# Binder edits against a bacterial family 2 glycosyltransferase

The target is a bacterial glycosyltransferase family 2 protein.

Target sequence: MVALIPARNEGPRVGAVVRAALAHAERVVVVVNGCADDTAERAQDAGAEVISSEPGYARALARGYAHLRGQALVQLDADGQHPAAAIPALAAALDHADLVIGSRLLGDPGYAIPPLRRLGMTTLSAWLTALTGLKVRDTTSGLMALSPKAVSFFATDFPAEVADTNVLARAWRAGLVIAELPVPMSARDGGVELHRGLGGVTHGLRVLRLTWAEARGTPPAVKFY

Starting binder: MSDRRRVLRLILPADEADLPTLANFVELIFGERFRGRSSSSDDRLEFEFENDDLTVYLYGERSRSSKGFELVVFDVYVERR

Co-folded model of the target and the binder:
Amino acid sequence: MVALIPARNEGPRVGAVVRAALAHAERVVVVVNGCADDTAERAQDAGAEVISSEPGYARALARGYAHLRGQALVQLDADGQHPAAAIPALAAALDHADLVIGSRLLGDPGYAIPPLRRLGMTTLSAWLTALTGLKVRDTTSGLMALSPKAVSFFATDFPAEVADTNVLARAWRAGLVIAELPVPMSARDGGVELHRGLGGVTHGLRVLRLTWAEARGTPPAVKFY
Amino acid sequence: MSDRRRVLRLILPADEADLPTLANFVELIFGERFRGRSSSSDDRLEFEFENDDLTVYLYGERSRSSKGFELVVFDVYVERR
């Protein structure tokens, strides 16, 4: 199993995340995407294979999928919130799905989410359901397992600037099997919340628009399966 | 049965596939309260959750991964009452 970790300015945390992932994965690939700190060095010192991408979470994921084309992977964030111990269960679930979401909301119902963030997540989930019929609760999770088929699809067909609920709509249109698996949560470890305030509202509206566009879009010109 | 629509695949450890745990998941997924019941035969697990508006069906099959994990794979269906 390969772990894929997009990272930006996570120098204080990435080494521990890589070491924890290596306890459950044979390889760890870290994609540094516009770091101003020592993230790449610390990831490499912890035993990761380090590659780089243009700045942006979606571009880091796209670079990782292209690098790992045809291989199954588990992706997780570099901020230490995702339990690496979930990797084996997520990997095992790929026998039955192409995209397995590690669901924080199902795994810890008491997980403390700020009320505005919770409203945004509920809205995105309801929007996805209205557009596709899917009842995915944790539509914004960065903890997922991807089958070789899903990785190969995303290696050539992935959103350029925003990778959120819109990715699930794209996967749905491509006929990928989507599942949720409950995951116990770790305490947040001091990371910066990138989508707070007006920036968070603007991001949420952009995700709503992009998810709608994905659900209505024409199938990719290149067939996958 | 013909009006049932599959809305999710839910995968969880086999030791968590019980009525109280699944009731909690269904209530979180649908945002509503339900009354639940269970039945099982062989390696199949069936759960039904009902309120005034919806019936939710979970059809689960046990699966042992090559890495020793015991999972239950539920297909989740919904039907409007």

All structures and outcomes here are computed predictions, and none has been confirmed by experiment.

1. The first mutant combines V7I, I29F and F69M. In the starting binder, the first incumbent, Val7 on strand 1 pairs its backbone with the target's Lys135. Ile29 on the helix rests against the target's Leu106 and Lys135, and Phe69 on strand 5 covers the target's helical Pro88, Ala89 and Ala92. On this prediction, the edits would make binding much weaker, and they are dropped. Ile7 and Met69 keep the old contacts, but Phe29 trades Leu106 for the target's Arg137, and the binder's Leu28 also leaves Leu106. Poorer cover of that leucine may be the cost, although no edit is isolated.

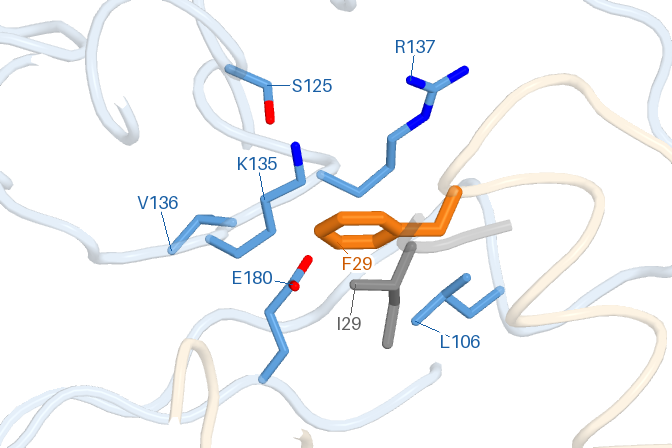
I29F near the target's Leu106, Lys135 and Arg137, with the old side chain gray, the new one orange and target residues blue. Here and below, any dashes link polar atoms that lie close in one sampled model; a bond that most other predictions lack is treated as absent in the text.

2. L10V shortens a strand 1 side chain that lies against the target's Pro182. The edit makes predicted binding weaker and is not kept. Val10 loses the proline and only grazes the target's Glu180. Valine branches close to the backbone and probably lacks leucine's reach.

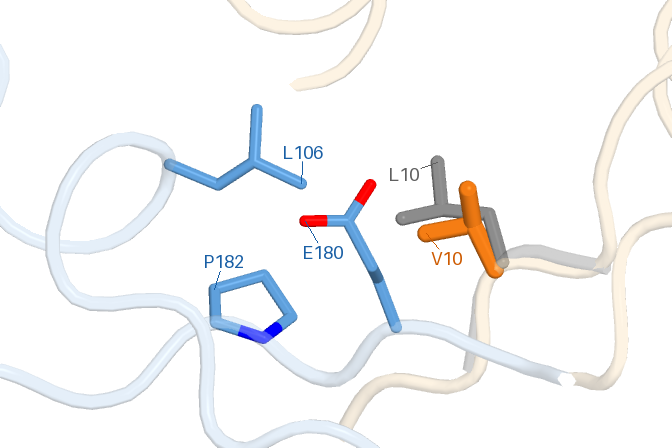
L10V beside the target's Leu106, Glu180 and Pro182.

3. L10T and F69Q put polar groups where the binder meets the target's Pro182 and its Pro88, Ala89 and Ala92, respectively. According to the prediction, the pair makes the binder far worse at holding the target, so the incumbent stays. No reliable bound arrangement emerges. Both sites are nonpolar and would offer little reward for stripping water from a hydroxyl or amide, but either edit could be responsible.

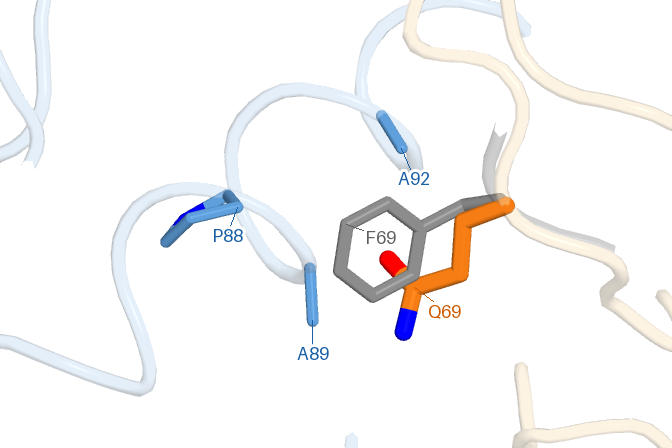
F69Q with the target's Pro88, Ala89 and Ala92.

4. The next mutant carries R9A and F69P. The binder's Arg9 hydrogen-bonds to the backbone of the target's His96, lies over Val177 and Ala179, and pairs its own backbone with Glu180; Phe69 covers the patch around the target's Ala89. On this prediction, binding would be much weaker, and both edits are discarded. The model cannot place the binder with confidence. Alanine cannot supply arginine's side-chain hydrogen bond, and proline, lacking an amide hydrogen, may disrupt strand 5.

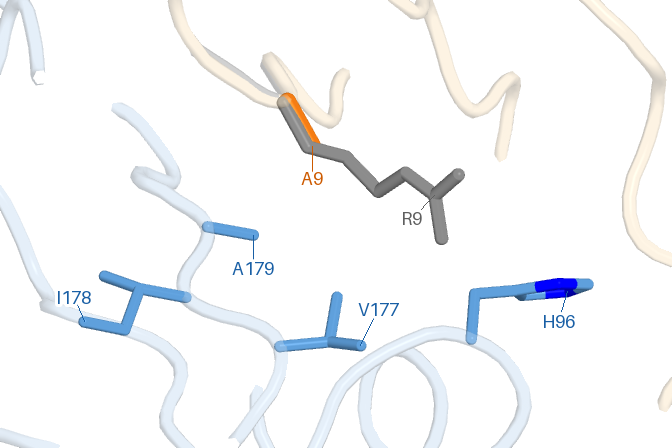
R9A with the target's His96, Val177, Ile178 and Ala179.

5. L12Y enlarges a strand 1 residue that just brushes the target's Pro182. The edit makes computed binding much weaker and is set aside. Tyr12 does settle against the proline, but the binder's Leu10 and Phe25 both lose it. In these surroundings the new ring seems to compete with its neighbors for the same small surface.

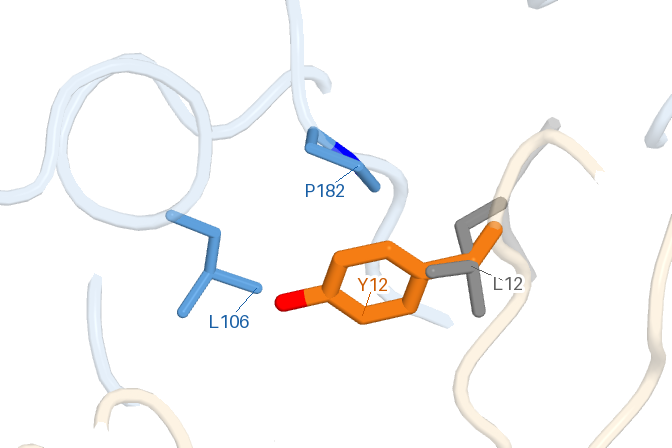
L12Y near the target's Leu106 and Pro182.

6. L58F alters a strand 4 residue with no consistent target contact. According to the prediction, it leaves the binder worse at holding the target, and the incumbent stands. Phe58 also stays clear of the target, while the binder's Leu12 gains contact with the target's Pro182 and Leu28 loses its backbone hydrogen bond to the target's Arg137. Any effect is presumably indirect, perhaps through the binder's internal packing.

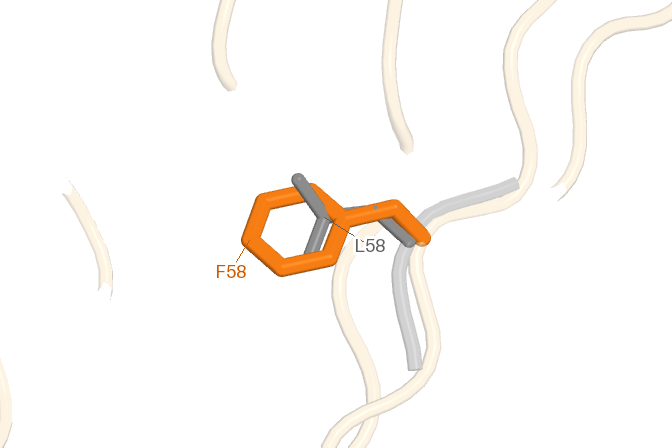
L58F, with no target residue near enough to be drawn.

7. L8F and F30G change the binder's Leu8, which touches the target's Val136, and Phe30, which leans on the target's Lys135. On this prediction, the pair would weaken binding greatly, and it is rejected. The binder's placement becomes uncertain. A ring may crowd position 8, while glycine removes a contact surface and tends to destabilize helices; the effects cannot be separated.

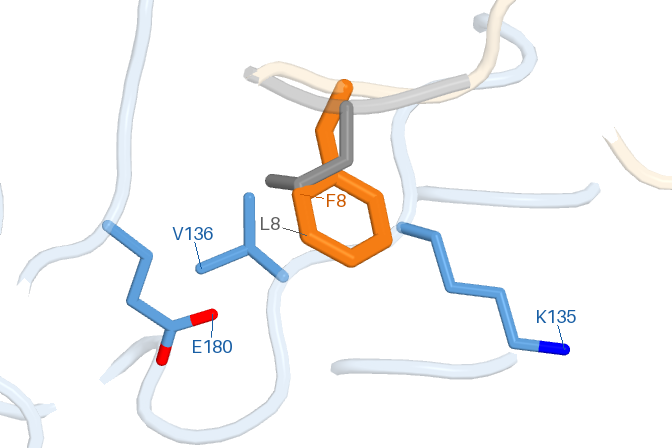
L8F beside the target's Lys135, Val136 and Glu180.

8. S65M accompanies F69Q. The binder's Ser65, on strand 4, touches the target's Ala92, which Phe69 covers along with Pro88 and Ala89. The edits make modelled binding weaker and are not adopted. Met65 retains Ala92, but Gln69 keeps only a glancing contact with Ala89. The likely cost is the uncovering of a patch better suited to a nonpolar side chain.

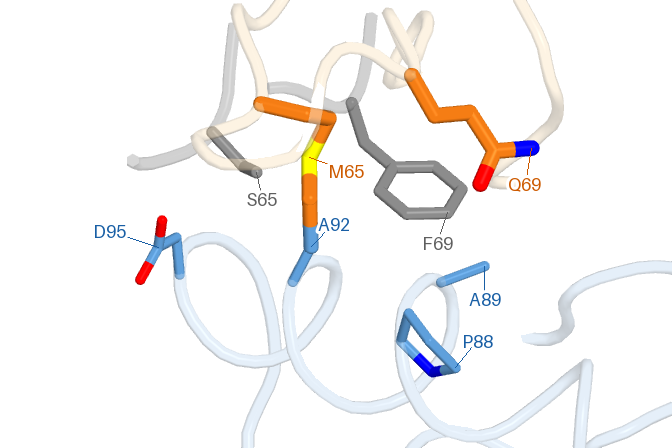
F69Q and S65M with the target's Pro88, Ala89, Ala92 and Asp95.

9. L28E puts a charge on the binder's helix, where Leu28 contacts the target's Leu106 and Pro109 and makes a backbone hydrogen bond with Arg137. According to the prediction, the edit makes the binder better at holding the target, and this mutant becomes the incumbent. Glu28 gives up Pro109 but keeps Leu106 and the hydrogen bond, and it forms a salt bridge with Arg137. Glutamate probably suits the site because its methylene groups can lie against leucine while its carboxylate meets the positive charge.

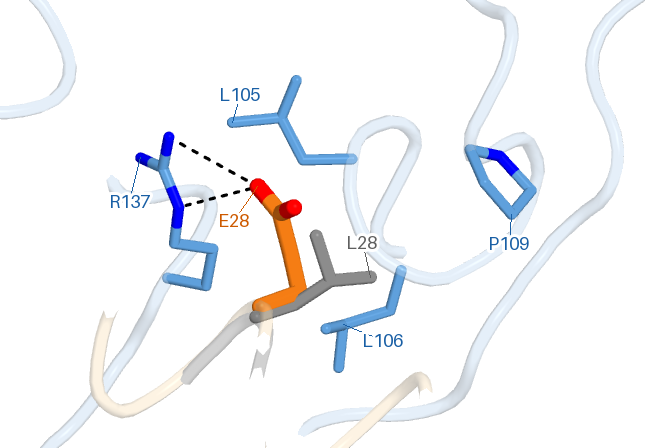
L28E among the target's Leu105, Leu106, Pro109 and Arg137.

10. R6Y, L8I and F69M come together. In the incumbent, Arg6 has no lasting target contact, Leu8 touches the target's Lys135 and Val136, and Phe69 touches its Pro88 and Ala89. On this prediction, the edits would make binding stronger, and all three are carried forward. Tyr6 skims the target's Gly133, Leu134 and Ile178, Ile8 shifts onto Ile178, and Met69 reaches Ala92 as well as Pro88 and Ala89. Better nonpolar fit is plausible, but no single edit can take the credit, and F69M also appears in the weaker first mutant.

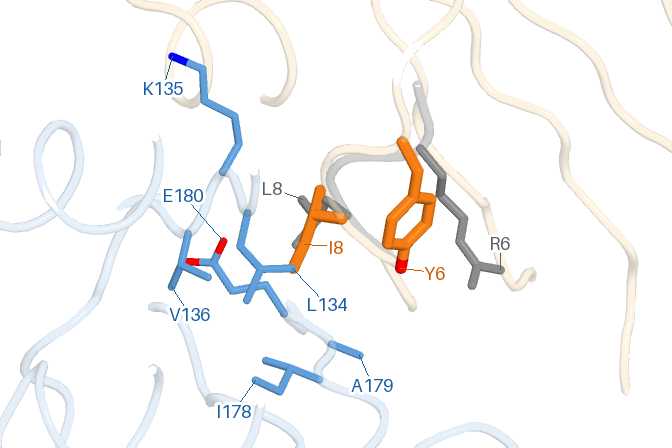
L8I and R6Y near the target's Leu134, Lys135, Val136 and Ile178.

11. This mutant carries N24R, F25D and R80E. On the binder's helix, Asn24 touches the target's Pro109 and Phe25 spans its Leu106 and Pro182; Arg80, on strand 5, has no regular partner on the target. The edits leave predicted binding about the same, so the incumbent is retained. Arg24 keeps Pro109, Asp25 barely reaches phenylalanine's former partners, and Glu80 stays out of contact. The ring at position 25 appears dispensable, unless the other edits offset its loss.

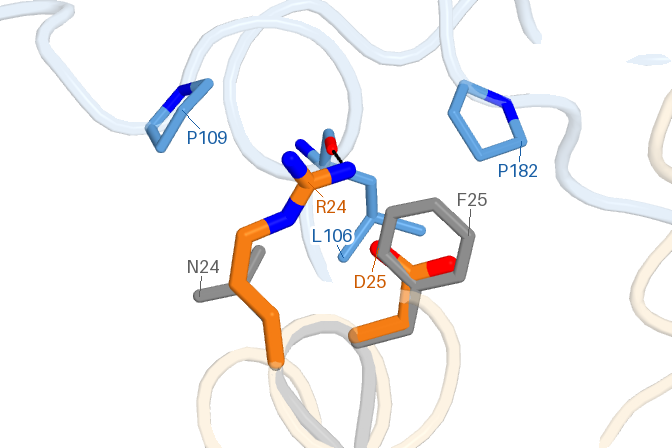
F25D and N24R with the target's Leu106, Pro109 and Pro182.

12. L12Y and F25D are now paired. The binder's Leu12 lightly touches the target's Pro182, and Phe25 lies against both that proline and Leu106. According to the prediction, the pair improves the binder's hold on the target, giving a new incumbent. Tyr12 takes over Pro182, which the binder's Leu10 releases, while Asp25 touches Leu106 and hydrogen-bonds to the backbone of the target's Gly107. The binder's Ser66 also gains a hydrogen bond to the target's Asp95. Since L12Y alone fares badly in mutant 5, removing the ring at 25 may make room for one at 12, although the edits adopted in between could also matter.

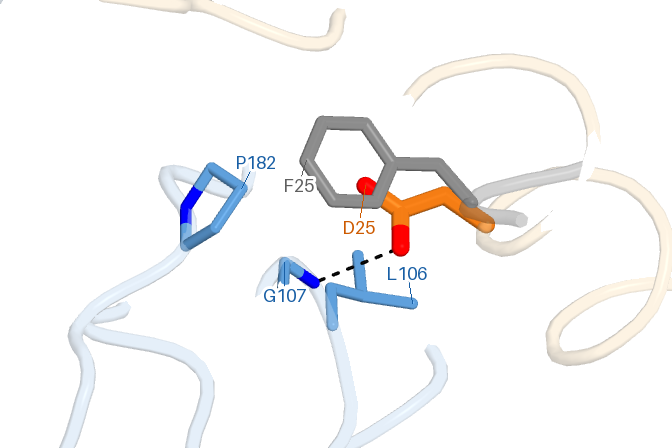
F25D beside the target's Leu106, Gly107 and Pro182.

13. I11V, E28W and I29T alter both strand 1 and the helix. The binder's Ile11 fits against the target's Ala93, Ala179 and Leu181 and pairs its backbone with Glu180. Glu28 by now forms salt bridges with the target's Arg118 and Arg137, and Ile29 touches its Leu106 and Lys135. On this prediction, the set would make binding far weaker, and it is dropped. Val11 loses Ala179, Trp28 loses the salt bridges and the backbone hydrogen bond, and Thr29 loses Leu106. Lost charge pairing and looser packing may both contribute.

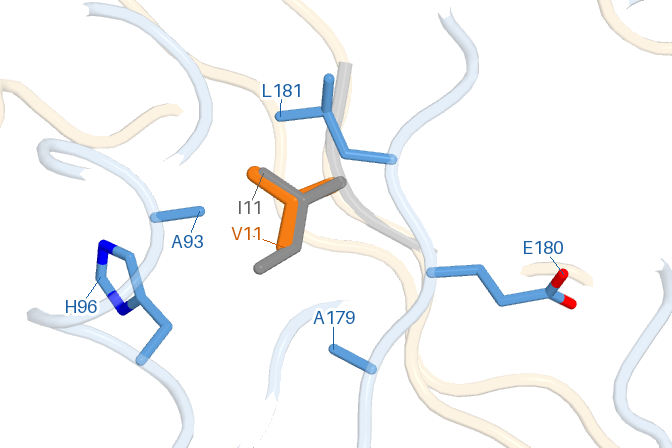
I11V with the target's Ala93, His96, Ala179, Glu180 and Leu181.

14. D25M and E28A remove two acids from the binder's helix. Asp25 hydrogen-bonds to the target's Gly107, and Glu28 engages its Leu105, Leu106, Arg118 and Arg137. The edits make expected binding weaker and are not kept. Met25 touches Leu106 without bonding to Gly107, and Ala28 retains only the backbone hydrogen bond to Arg137. The result is consistent with the carboxylates being useful, though it does not distinguish their shares.

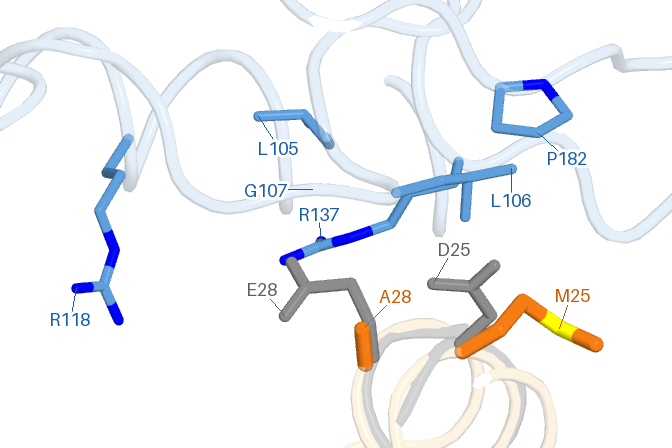
E28A and D25M near the target's Leu106, Gly107, Arg118 and Arg137.

15. I8W, I29F and S63L each add bulk. The binder's Ile8 touches the target's Lys135 and Ile178, Ile29 touches its Leu106 and Lys135, and Ser63 on strand 4 hydrogen-bonds to its His96. According to the prediction, the binder becomes much worse at holding the target, and the incumbent remains. Trp8 gains a hydrogen bond to the Lys135 backbone but loses Ile178, and Leu63 touches His96 without bonding to it. As in mutant 1, Phe29 moves from Leu106 to Arg137 and the binder's residue 28 loses Leu106, which suggests that a ring at 29 displaces the helix.

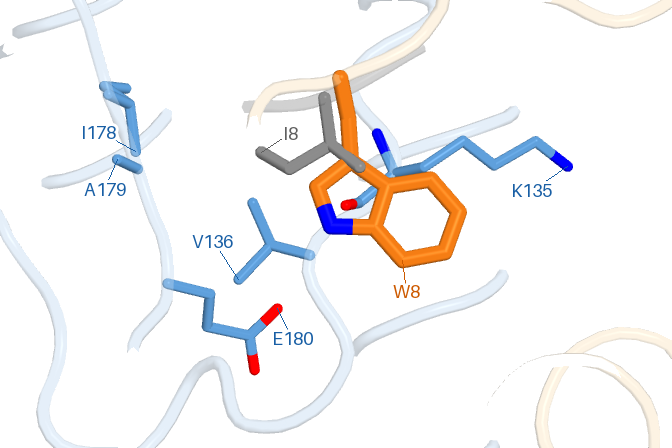
I8W with the target's Lys135, Val136 and Ile178.

16. V7E and Y12H change opposite ends of the strand 1 contact, where the binder's Val7 lies against the target's Lys135 and Tyr12 against its Pro182. On this prediction, binding would be much weaker, so neither edit is retained. Glu7 adds backbone pairing with the target's Gly133, but its side chain turns to Leu134 and makes no salt bridge with Lys135. His12 keeps Pro182, while the binder's Ile8 loses the target's Ile178. These modest shifts do not readily explain so large a loss.

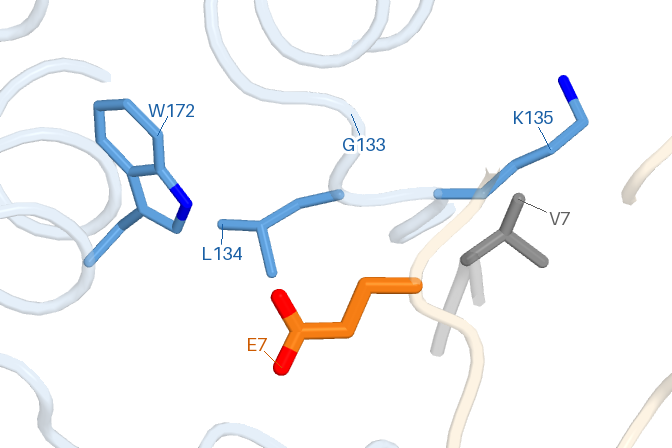
V7E near the target's Gly133, Leu134, Lys135 and Trp172.

17. L10I, E28V and F30E are combined. The binder's Leu10 now only grazes the target's Leu106 and Glu180, Glu28 pairs with its Arg118 and Arg137, and Phe30 rests on its Lys135. The edits make predicted binding far weaker and are discarded. The binder adopts a different pose, in which Ile10 just brushes Glu180 and neither Val28 nor Glu30 holds a steady contact. The helix has plausibly lost its anchors, although the changed pose obscures each edit's role.

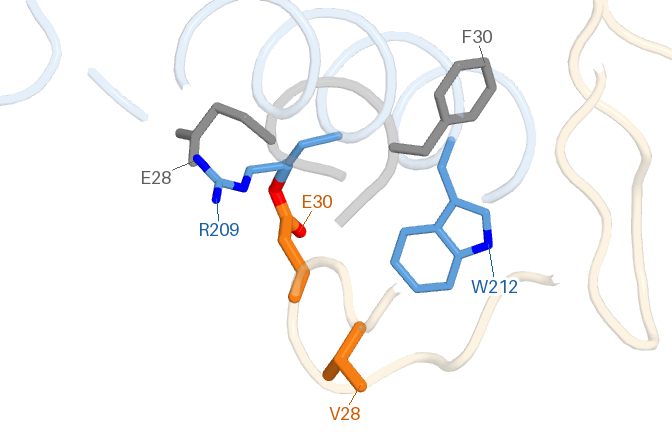
E28V and F30E, with the old binder laid onto the new pose and the target's Arg209 and Trp212 drawn.

The best design overall is mutant 12, which carries R6Y, L8I, L12Y, F25D, L28E and F69M. Its interface is modelled with confidence, and it is predicted to bind far better than the starting binder.

Final binder: MSDRRYVIRLIYPADEADLPTLANDVEEIFGERFRGRSSSSDDRLEFEFENDDLTVYLYGERSRSSKGMELVVFDVYVERR

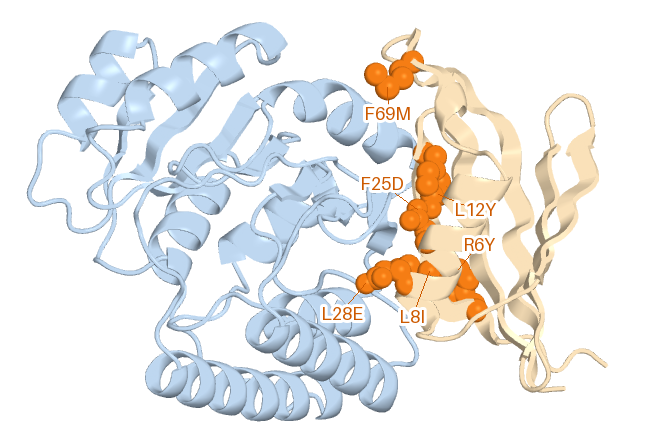
The final complex, with the target pale blue, the binder pale orange and side chains that differ from the start as orange spheres.

The predictions favor a binder whose first strand pairs its backbone with the target's Lys135 and Glu180, through positions 7, 9 and 11. The preferred design has aliphatic side chains at 7, 8 and 11, an arginine at 9 reaching the backbone of the target's His96, and leucine retained at 10. Tyrosine at 12 covers the target's Pro182, but is favored only in a design that also has aspartate at 25.

On the binder's helix, the clearest predicted preference is glutamate at 28, facing the target's Arg118 and Arg137. Beside it, Asp25 bonds to the target's Gly107, while Ile29 and Phe30 give nonpolar cover around its Leu106 and Lys135. On the later strands, methionine or phenylalanine at 69 suits the target's Pro88, Ala89 and Ala92, and the binder's Ser63 and loop residue Ser66 offer hydrogen bonds to the target's His96 and Asp95.

The predictions disfavor aromatic rings at binder positions 8, 29 and 58, beta-branched residues at 10, glutamine or proline at 69, loss of the acid at 28, and stripping the side chains from 9 or 30. Most of these warnings come from combined edits, so they are less certain for any one position.